# Nanobody substitutions against an ascorbate-specific EIIA protein

The target was the ascorbate-specific PTS system EIIA component from Anaerococcus.

Target sequence: MEFTDKNTEFDIVVKDWEQAILETGKLLEESGYANENYKYNIINDVKNYGSYIMISPNVVIPHTRPENGALKIGCTIITIKNDIYFDDNNKDAIKVLIGFTAIDNKNHLEMLKNIINIIEKGLVDKLNYFLNLSKKDKLIYLNSLVKGGK

Starting nanobody, numbered sequentially: EVQLVESGGGLVQPGGSLRLSCAASGFTFNRLHSIHWVRRAPGKGEELVARLYLLSRSTYYADSVKGRFTISADISKNTAYLQMNSLRVEDTAVYYCARFGLVEDDDYVGGGIEHWGQGTLVTVSS

In silico complex, binder last:
Amino acid sequence: MEFTDKNTEFDIVVKDWEQAILETGKLLEESGYANENYKYNIINDVKNYGSYIMISPNVVIPHTRPENGALKIGCTIITIKNDIYFDDNNKDAIKVLIGFTAIDNKNHLEMLKNIINIIEKGLVDKLNYFLNLSKKDKLIYLNSLVKGGK
Amino acid sequence: EVQLVESGGGLVQPGGSLRLSCAASGFTFNRLHSIHWVRRAPGKGEELVARLYLLSRSTYYADSVKGRFTISADISKNTAYLQMNSLRVEDTAVYYCARFGLVEDDDYVGGGIEHWGQGTLVTVSS
Repeated sequence: MEFTDKNTEFDIVVKDWEQAILETGKLLEESGYANENYKYNIINDVKNYGSYIMISPNVVIPHTRPENGALKIGCTIITIKNDIYFDDNNKDAIKVLIGFTAIDNKNHLEMLKNIINIIEKGLVDKLNYFLNLSKKDKLIYLNSLVKGGK
Repeated sequence: EVQLVESGGGLVQPGGSLRLSCAASGFTFNRLHSIHWVRRAPGKGEELVARLYLLSRSTYYADSVKGRFTISADISKNTAYLQMNSLRVEDTAVYYCARFGLVEDDDYVGGGIEHWGQGTLVTVSS
């Protein structure tokens, strides 16, 4: 897994969590990983199941089932400049969205393990450090968290 | 069958302590989950009391209980806890344990899951 200007977008401003997911889905579409419906299916899942995709403070992992619009295995990262929240009792702003697609159960579990490793290594204790990096240095930081290539 | 079973509620005087337990069966708590303690006082809505993200071990506490309550989990026992100290009459409620997060089983997991226990009654009264 490798992060480039093509699968990342840093320090954007959005009005709410739905727009944040739509931007994630747009990036997944532009990268060829998902079709246009994938993002709407994620939104529906959040409405039905709550904010389950926030698995660490400020970090969400937007995804849904492959049949809901996944085309290839892929991963994207977006950071949000302003404070937005899921409209529930959650007091943690959404700051990092790691969107992903998988085509079967094995690839889903492998992608999820890789994402969890990135979060644990660099997006828990060092989240504020990461968020304050320049866009270029954010990209370098993220790639440093990924084991030497795939 | 996925189950969450709360225990440890009861009658206690103001200033006392209770430890609530939430035992899981049919699944194992893992780092993709968050554990929530939610309470409902008579005639009132639900209040999120405490939340623990298992991945980061980060906690949230409602202002009404901060400094008095502690959420924890013992993964080896598949059990979450709520330690309640310095109890007050306004803490009287049914306390529910809930698990949120990704479901991991033999099928692909792409959506969230929400499971609730039956609740345990805590009564704080002199």

Every structure here, and every gain, loss or tie in binding, was computed rather than measured.

## p.Leu102Lys

The first mutant put lysine in place of CDR3 Leu102, which rested against target Tyr52 and Leu112. Once it did, the binder was predicted to bind more loosely. Lysine only grazed target Tyr52 and His63, suggesting that a charge suited this hydrophobic patch poorly. The starting design remained the baseline.

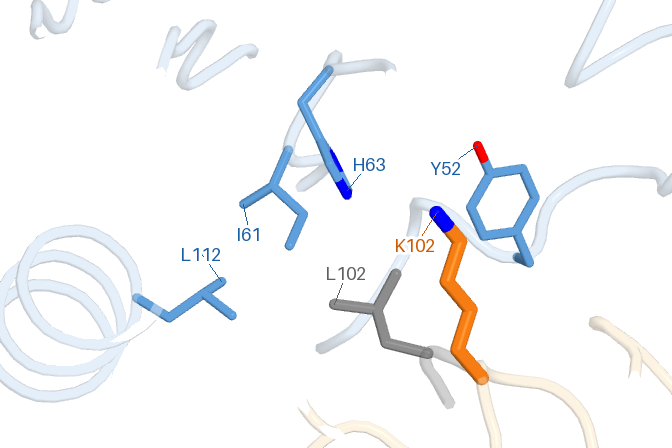
The p.Leu102Lys site, with the old side chain gray, the new one orange, and target Tyr52, Ile61, His63 and Leu112 blue. Each close-up shows one of several predicted models, with close polar atoms joined by dashes; only those that persist from model to model count as bonds in the text.

## p.Gly111Leu

CDR3 Gly111 lightly brushed target Tyr52. With leucine in its place, predicted binding was about the same, and the baseline stood. Leucine leaned on target Arg65, but binder Tyr108 lost its hold on target Thr64, so gains and losses may have cancelled.

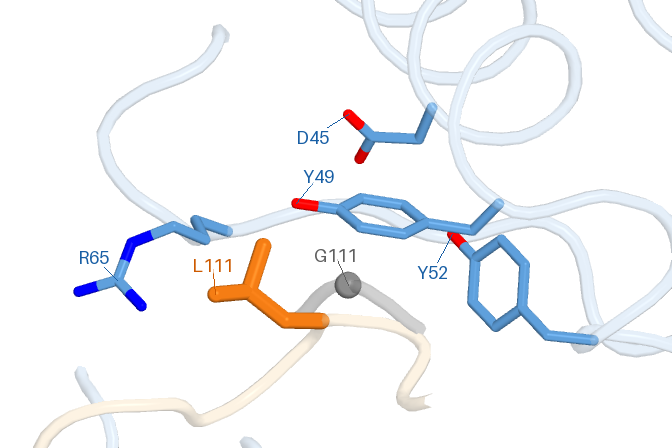
The p.Gly111Leu site with target Asp45, Tyr49, Tyr52 and Arg65.

## p.Gly110Tyr

Neighbouring Gly110, in faint contact with target Asp45 and Tyr52, became tyrosine. The substitution seemed not to matter for modelled binding and was dropped. The ring met target Arg65, perhaps offsetting another loss of contact between binder Tyr108 and target Thr64.

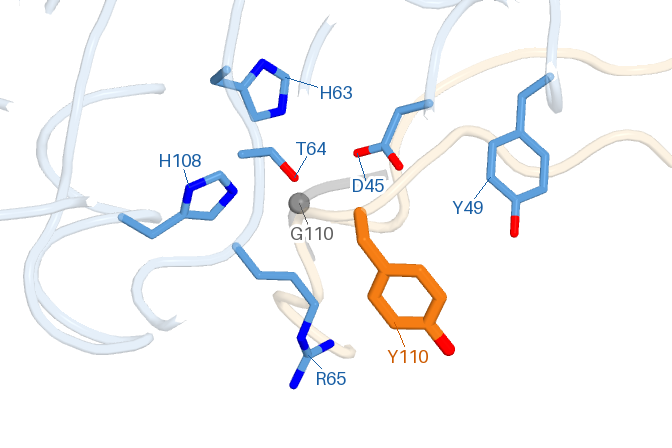
The p.Gly110Tyr site with target Asp45, Thr64, Arg65 and His108.

## p.Ile113Arg

Arginine replaced CDR3 Ile113, which had no lasting contact with the target. This mutant outperformed the baseline in prediction and took its place. Arginine formed no lasting contact either, so the contacts left the gain unexplained.

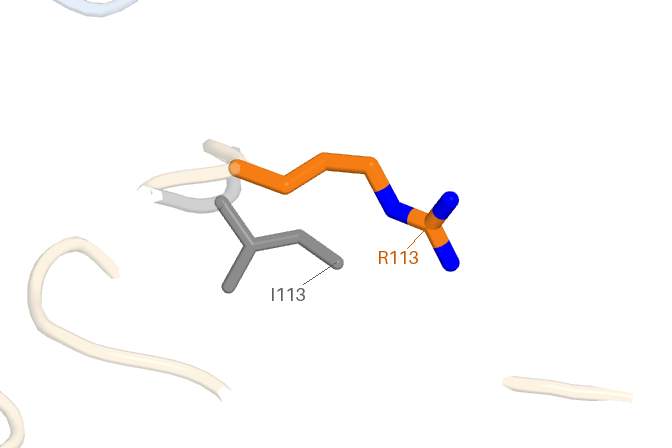
The p.Ile113Arg site, with no target residue near enough to draw.

## p.Tyr108His/p.Val109Leu

Binder Tyr108 lay against target Thr64, Arg65, Pro66 and His108, hydrogen-bonding to the backbone of the first two. Binder Val109 touched target Leu109 and Leu112, and its backbone bonded to target His108. Once they became histidine and leucine, respectively, predicted binding loosened, and the pair was discarded.

The histidine merely skimmed target Arg65, while the leucine met target Asn105 and His108 and moved its backbone bond to Arg65. Losing the tyrosine's network probably contributed, though the two effects were not separated.

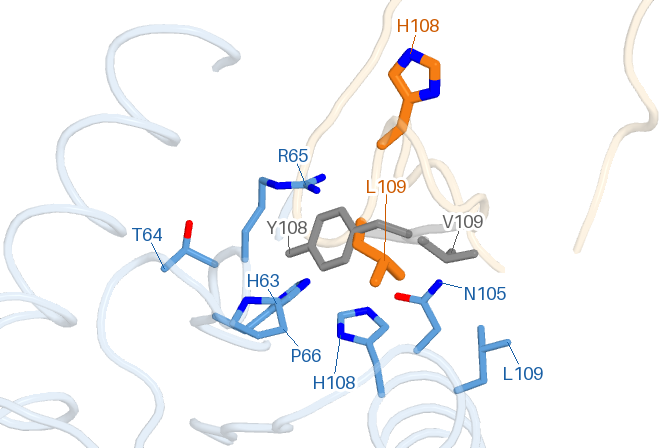
The p.Tyr108His/p.Val109Leu sites with target Thr64, Arg65, Pro66, Asn105 and His108.

## p.Ser58Thr

CDR2 Ser58 sat against target Pro57. With threonine in place, the binder was expected to bind worse, so serine stayed. Threonine still reached the proline, but binder Tyr108 no longer packed against target Thr64. The extra methyl group may have shifted the fit.

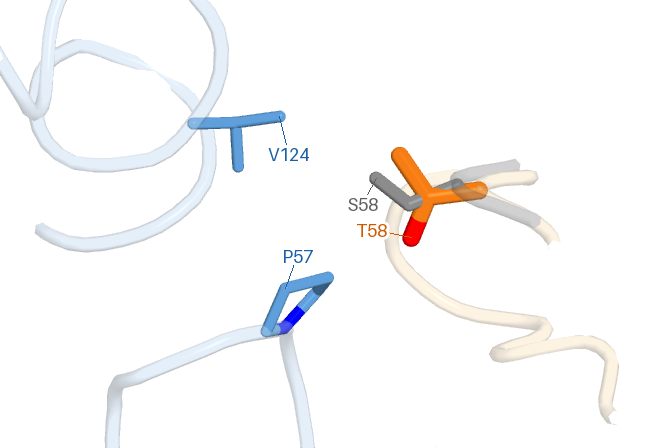
The p.Ser58Thr site with target Pro57 and Val124.

## p.Phe100Ser

CDR3 Phe100, which lacked a consistent target contact, became serine. This seemed to help predicted binding greatly, and the mutant became the baseline.

Serine only brushed target Tyr52, but the interface rearranged elsewhere. Binder Leu48 met target Lys91, binder Arg51 traded its salt bridge with target Asp92 for packing against Asn90, and binder Tyr53 switched its hydrogen bond from target Asn90 to Asp92. Removing a bulky ring plausibly let the nanobody settle differently.

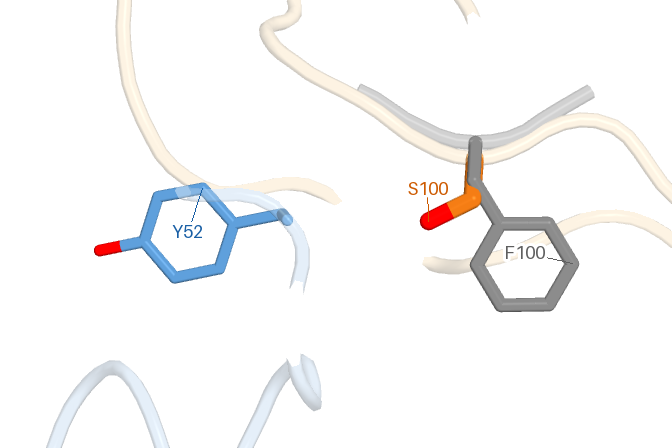
The p.Phe100Ser site with target Tyr52.

## p.Ser56Tyr

Tyrosine replaced CDR2 Ser56, which touched target Val124. In prediction, the mutant fell far below the baseline and was set aside. It could not be placed reliably on the target, so crowding by the larger ring was only a guess.

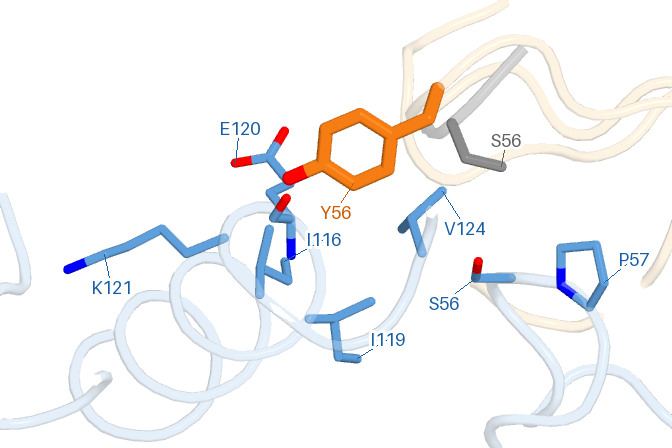
The p.Ser56Tyr mutant laid onto the earlier pose, with target Ser56, Pro57, Glu120 and Val124.

## p.Gly111Leu on the Ser100/Arg113 baseline

Binder Gly111 now grazed target Tyr49 and Tyr52. Once leucine was introduced here, the binder was predicted to hold more loosely, and glycine was kept.

Leucine nestled among target Tyr52, Ile53, Ile55, Ile61, His63 and Leu112, but binder Leu48, Arg51 and Tyr53 lost packing against the target's Asn90–Asp92 loop. Its local fit apparently came at the expense of the wider interface. A substitution that was neutral in one background had become costly in another.

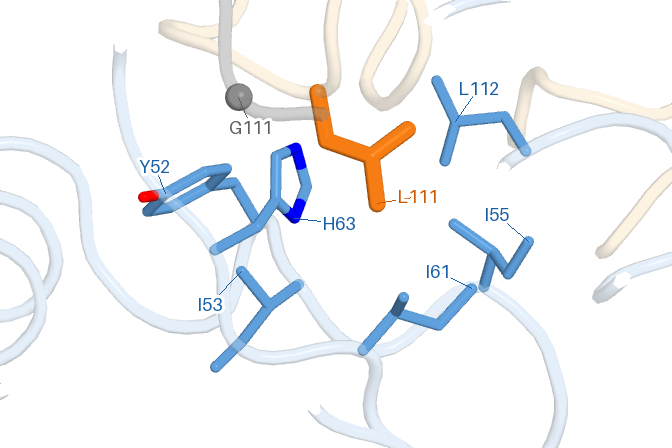
The p.Gly111Leu site, with the old binder laid onto the new pose beside target Tyr52, Ile53, Ile55, Ile61, His63 and Leu112.

## p.Ser100Leu/p.Gly112Met

Binder Ser100 and Gly112 made glancing contact with target Tyr52 and Tyr49, respectively. With leucine and methionine in place, modelled binding was far worse, and neither was retained.

Methionine lay against both tyrosines, leucine found no steady partner, and binder Leu48 and Arg51 lost packing against the target's Asn89–Lys91 stretch. Renewed bulk at position 100 was a plausible cause, although methionine could have shared the blame.

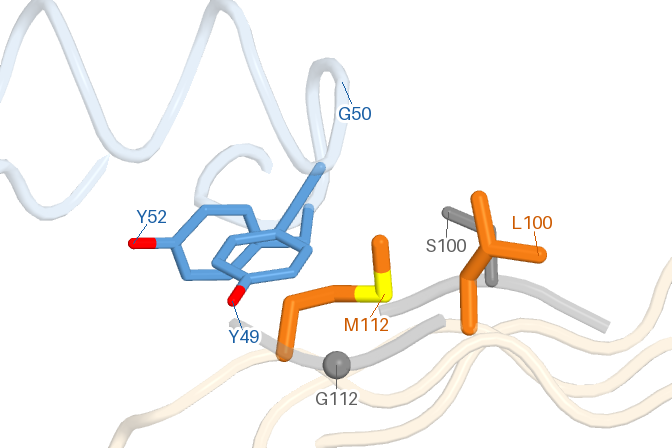
The p.Ser100Leu/p.Gly112Met sites with target Tyr49, Gly50 and Tyr52.

## p.Arg113Met

Binder Arg113, by now just reaching target Tyr49, became methionine. This appeared to hurt computed binding severely, so arginine stayed. Methionine made the same faint contact, while packing against the target's Asn90–Asp92 loop was lost. Arginine had beaten two hydrophobic residues, suggesting an indirect role for its charge or polarity.

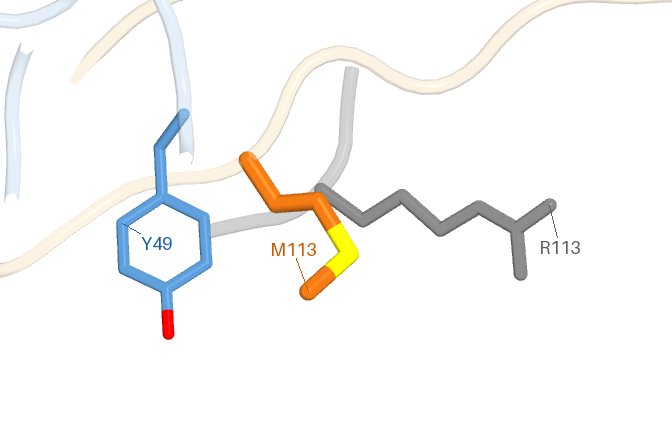
The p.Arg113Met site with target Tyr49.

## p.Tyr108Val

Valine replaced binder Tyr108, which covered target His63 through Pro66 and His108 and hydrogen-bonded to the Arg65 backbone. The mutant underperformed the baseline in prediction and was dropped. Valine packed only against target Asn105, and binder Asp105 lost its salt bridge to target Arg65. The short side chain probably could not span this surface.

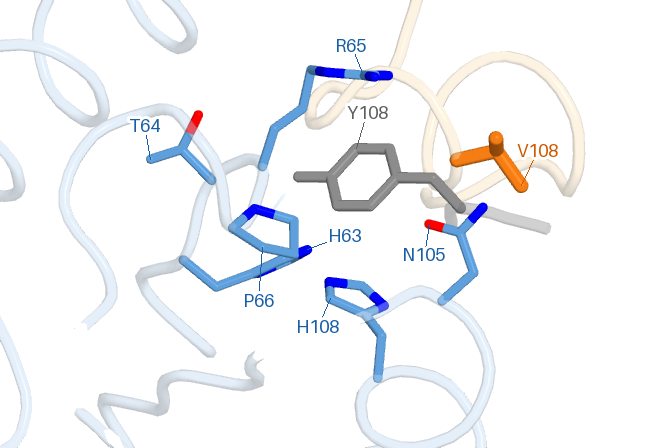
The p.Tyr108Val site with target His63 through Pro66, Asn105 and His108.

## p.Ser100Tyr

Binder Ser100 scarcely reached target Tyr52. Once it became tyrosine, the binder was predicted to bind far more loosely, leaving the baseline unchanged. The ring only skimmed target Ser51, Tyr52 and Asp88, and packing against the Asn90–Asp92 loop was again lost. This single substitution strengthened the inference that position 100 needed to be small.

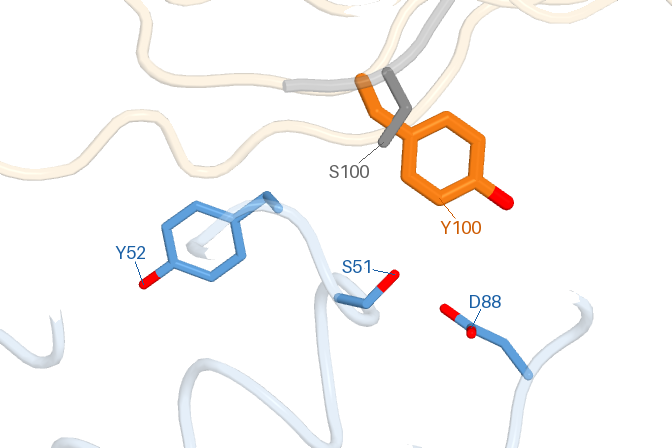
The p.Ser100Tyr site with target Ser51, Tyr52 and Asp88.

## p.Ser58Gly/p.Asp107Gly

Binder Ser58 rested on target Pro57, and binder Asp107 on target Asn105. With glycine at both positions, the binder was expected to bind better, and it became the baseline.

Both glycines made only light contact. However, binder Tyr53 regained its hydrogen bond to target Asn90, binder Ser56 bonded to the target's own Ser56, and binder Val109 packed against target His108. Added flexibility may have helped these neighbours settle, but neither substitution could be credited alone.

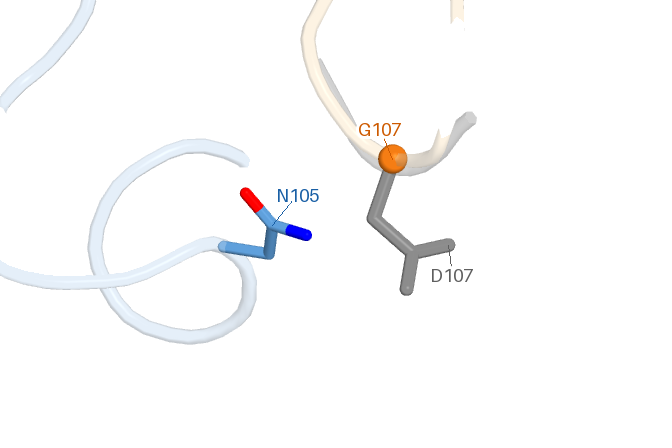
The p.Asp107Gly site with target Asn105.

## p.Val109Gly/p.Gly112Ala

Binder Val109 formed backbone hydrogen bonds to target His63 and His108 and pressed against His108 and Leu112, while binder Gly112 grazed target Tyr49. Changing them to glycine and alanine seemed to hurt predicted binding, so the baseline held. Alanine kept the faint contact, but position 109 lost all steady ones, making it the likelier, though unproven, cause.

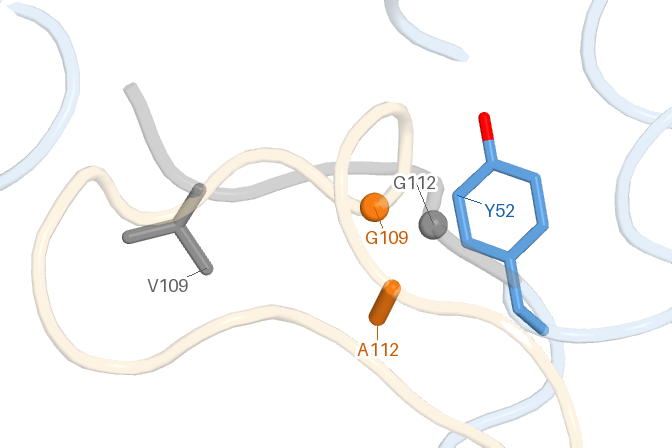
The p.Val109Gly/p.Gly112Ala sites, with the old binder laid onto the new pose beside target Tyr52.

## p.Arg31Ser

Serine replaced CDR1 Arg31, which formed a salt bridge with target Glu120. The mutant roughly matched the baseline in prediction and was not adopted. Serine had no stable partner, implying that the bridge added little, as often happens when water competes for charged groups.

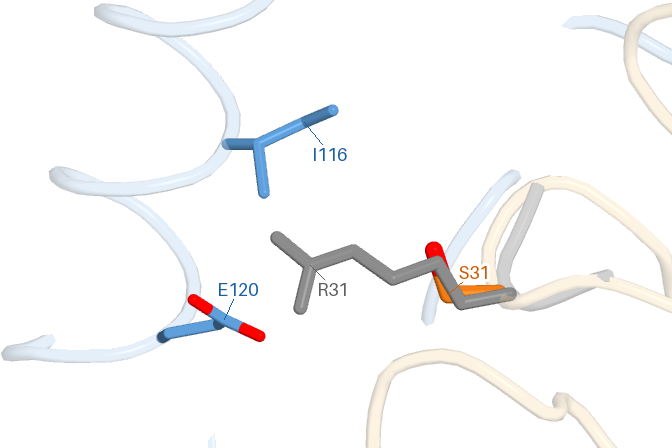
The p.Arg31Ser site with target Ile116 and Glu120.

## p.Tyr53Phe

CDR2 Tyr53 lay along target Met54 through Pro57 and hydrogen-bonded to Asn90 and Asp92. Once phenylalanine replaced it, predicted binding loosened, so tyrosine was kept. The ring still covered Met54 through Pro57, but both bonds vanished, pointing to the hydroxyl as the missing feature.

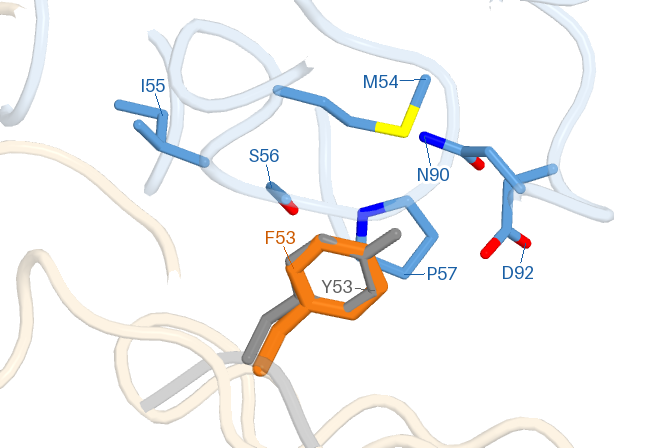
The p.Tyr53Phe site with target Met54 through Pro57, Asn90 and Asp92.

## The resulting design and the target's preferences

The best design carried p.Ser58Gly/p.Phe100Ser/p.Asp107Gly/p.Ile113Arg and was predicted to bind far better than the start.

Final sequence: EVQLVESGGGLVQPGGSLRLSCAASGFTFNRLHSIHWVRRAPGKGEELVARLYLLSRGTYYADSVKGRFTISADISKNTAYLQMNSLRVEDTAVYYCARSGLVEDDGYVGGGREHWGQGTLVTVSS

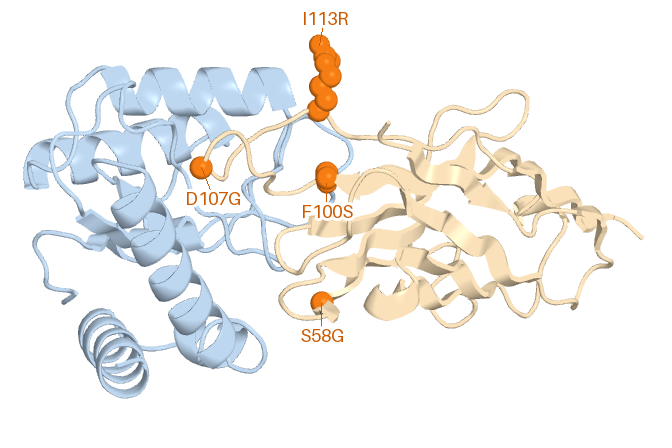
The final complex, with the target pale blue, the binder pale orange and side chains that differ from the start as orange spheres.

The predictions favored two binder tyrosines that combined packing with hydrogen bonds: Tyr53, linking the target's Met54–Pro57 and Asn90–Asp92 loops, and Tyr108, covering its His63–Pro66 loop. They also favored hydrophobic Leu102 against target Tyr52, Ile55 and Ile61. Binder Val109 appeared to anchor CDR3 near target His108 and Leu112, though it was only changed in pairs.

Binder positions with little direct contact mattered too. The models preferred a small serine at 100, arginine over hydrophobic residues at 113, and glycines at 58 and 107 taken together. They disfavored bulk at 100, tyrosine at 56, threonine at 58 and lysine at 102. Enlarging the glycines at 110–112 never improved predicted binding, even when it added contacts, and mutants that lost packing against the target's Asn90–Asp92 loop consistently fared worse.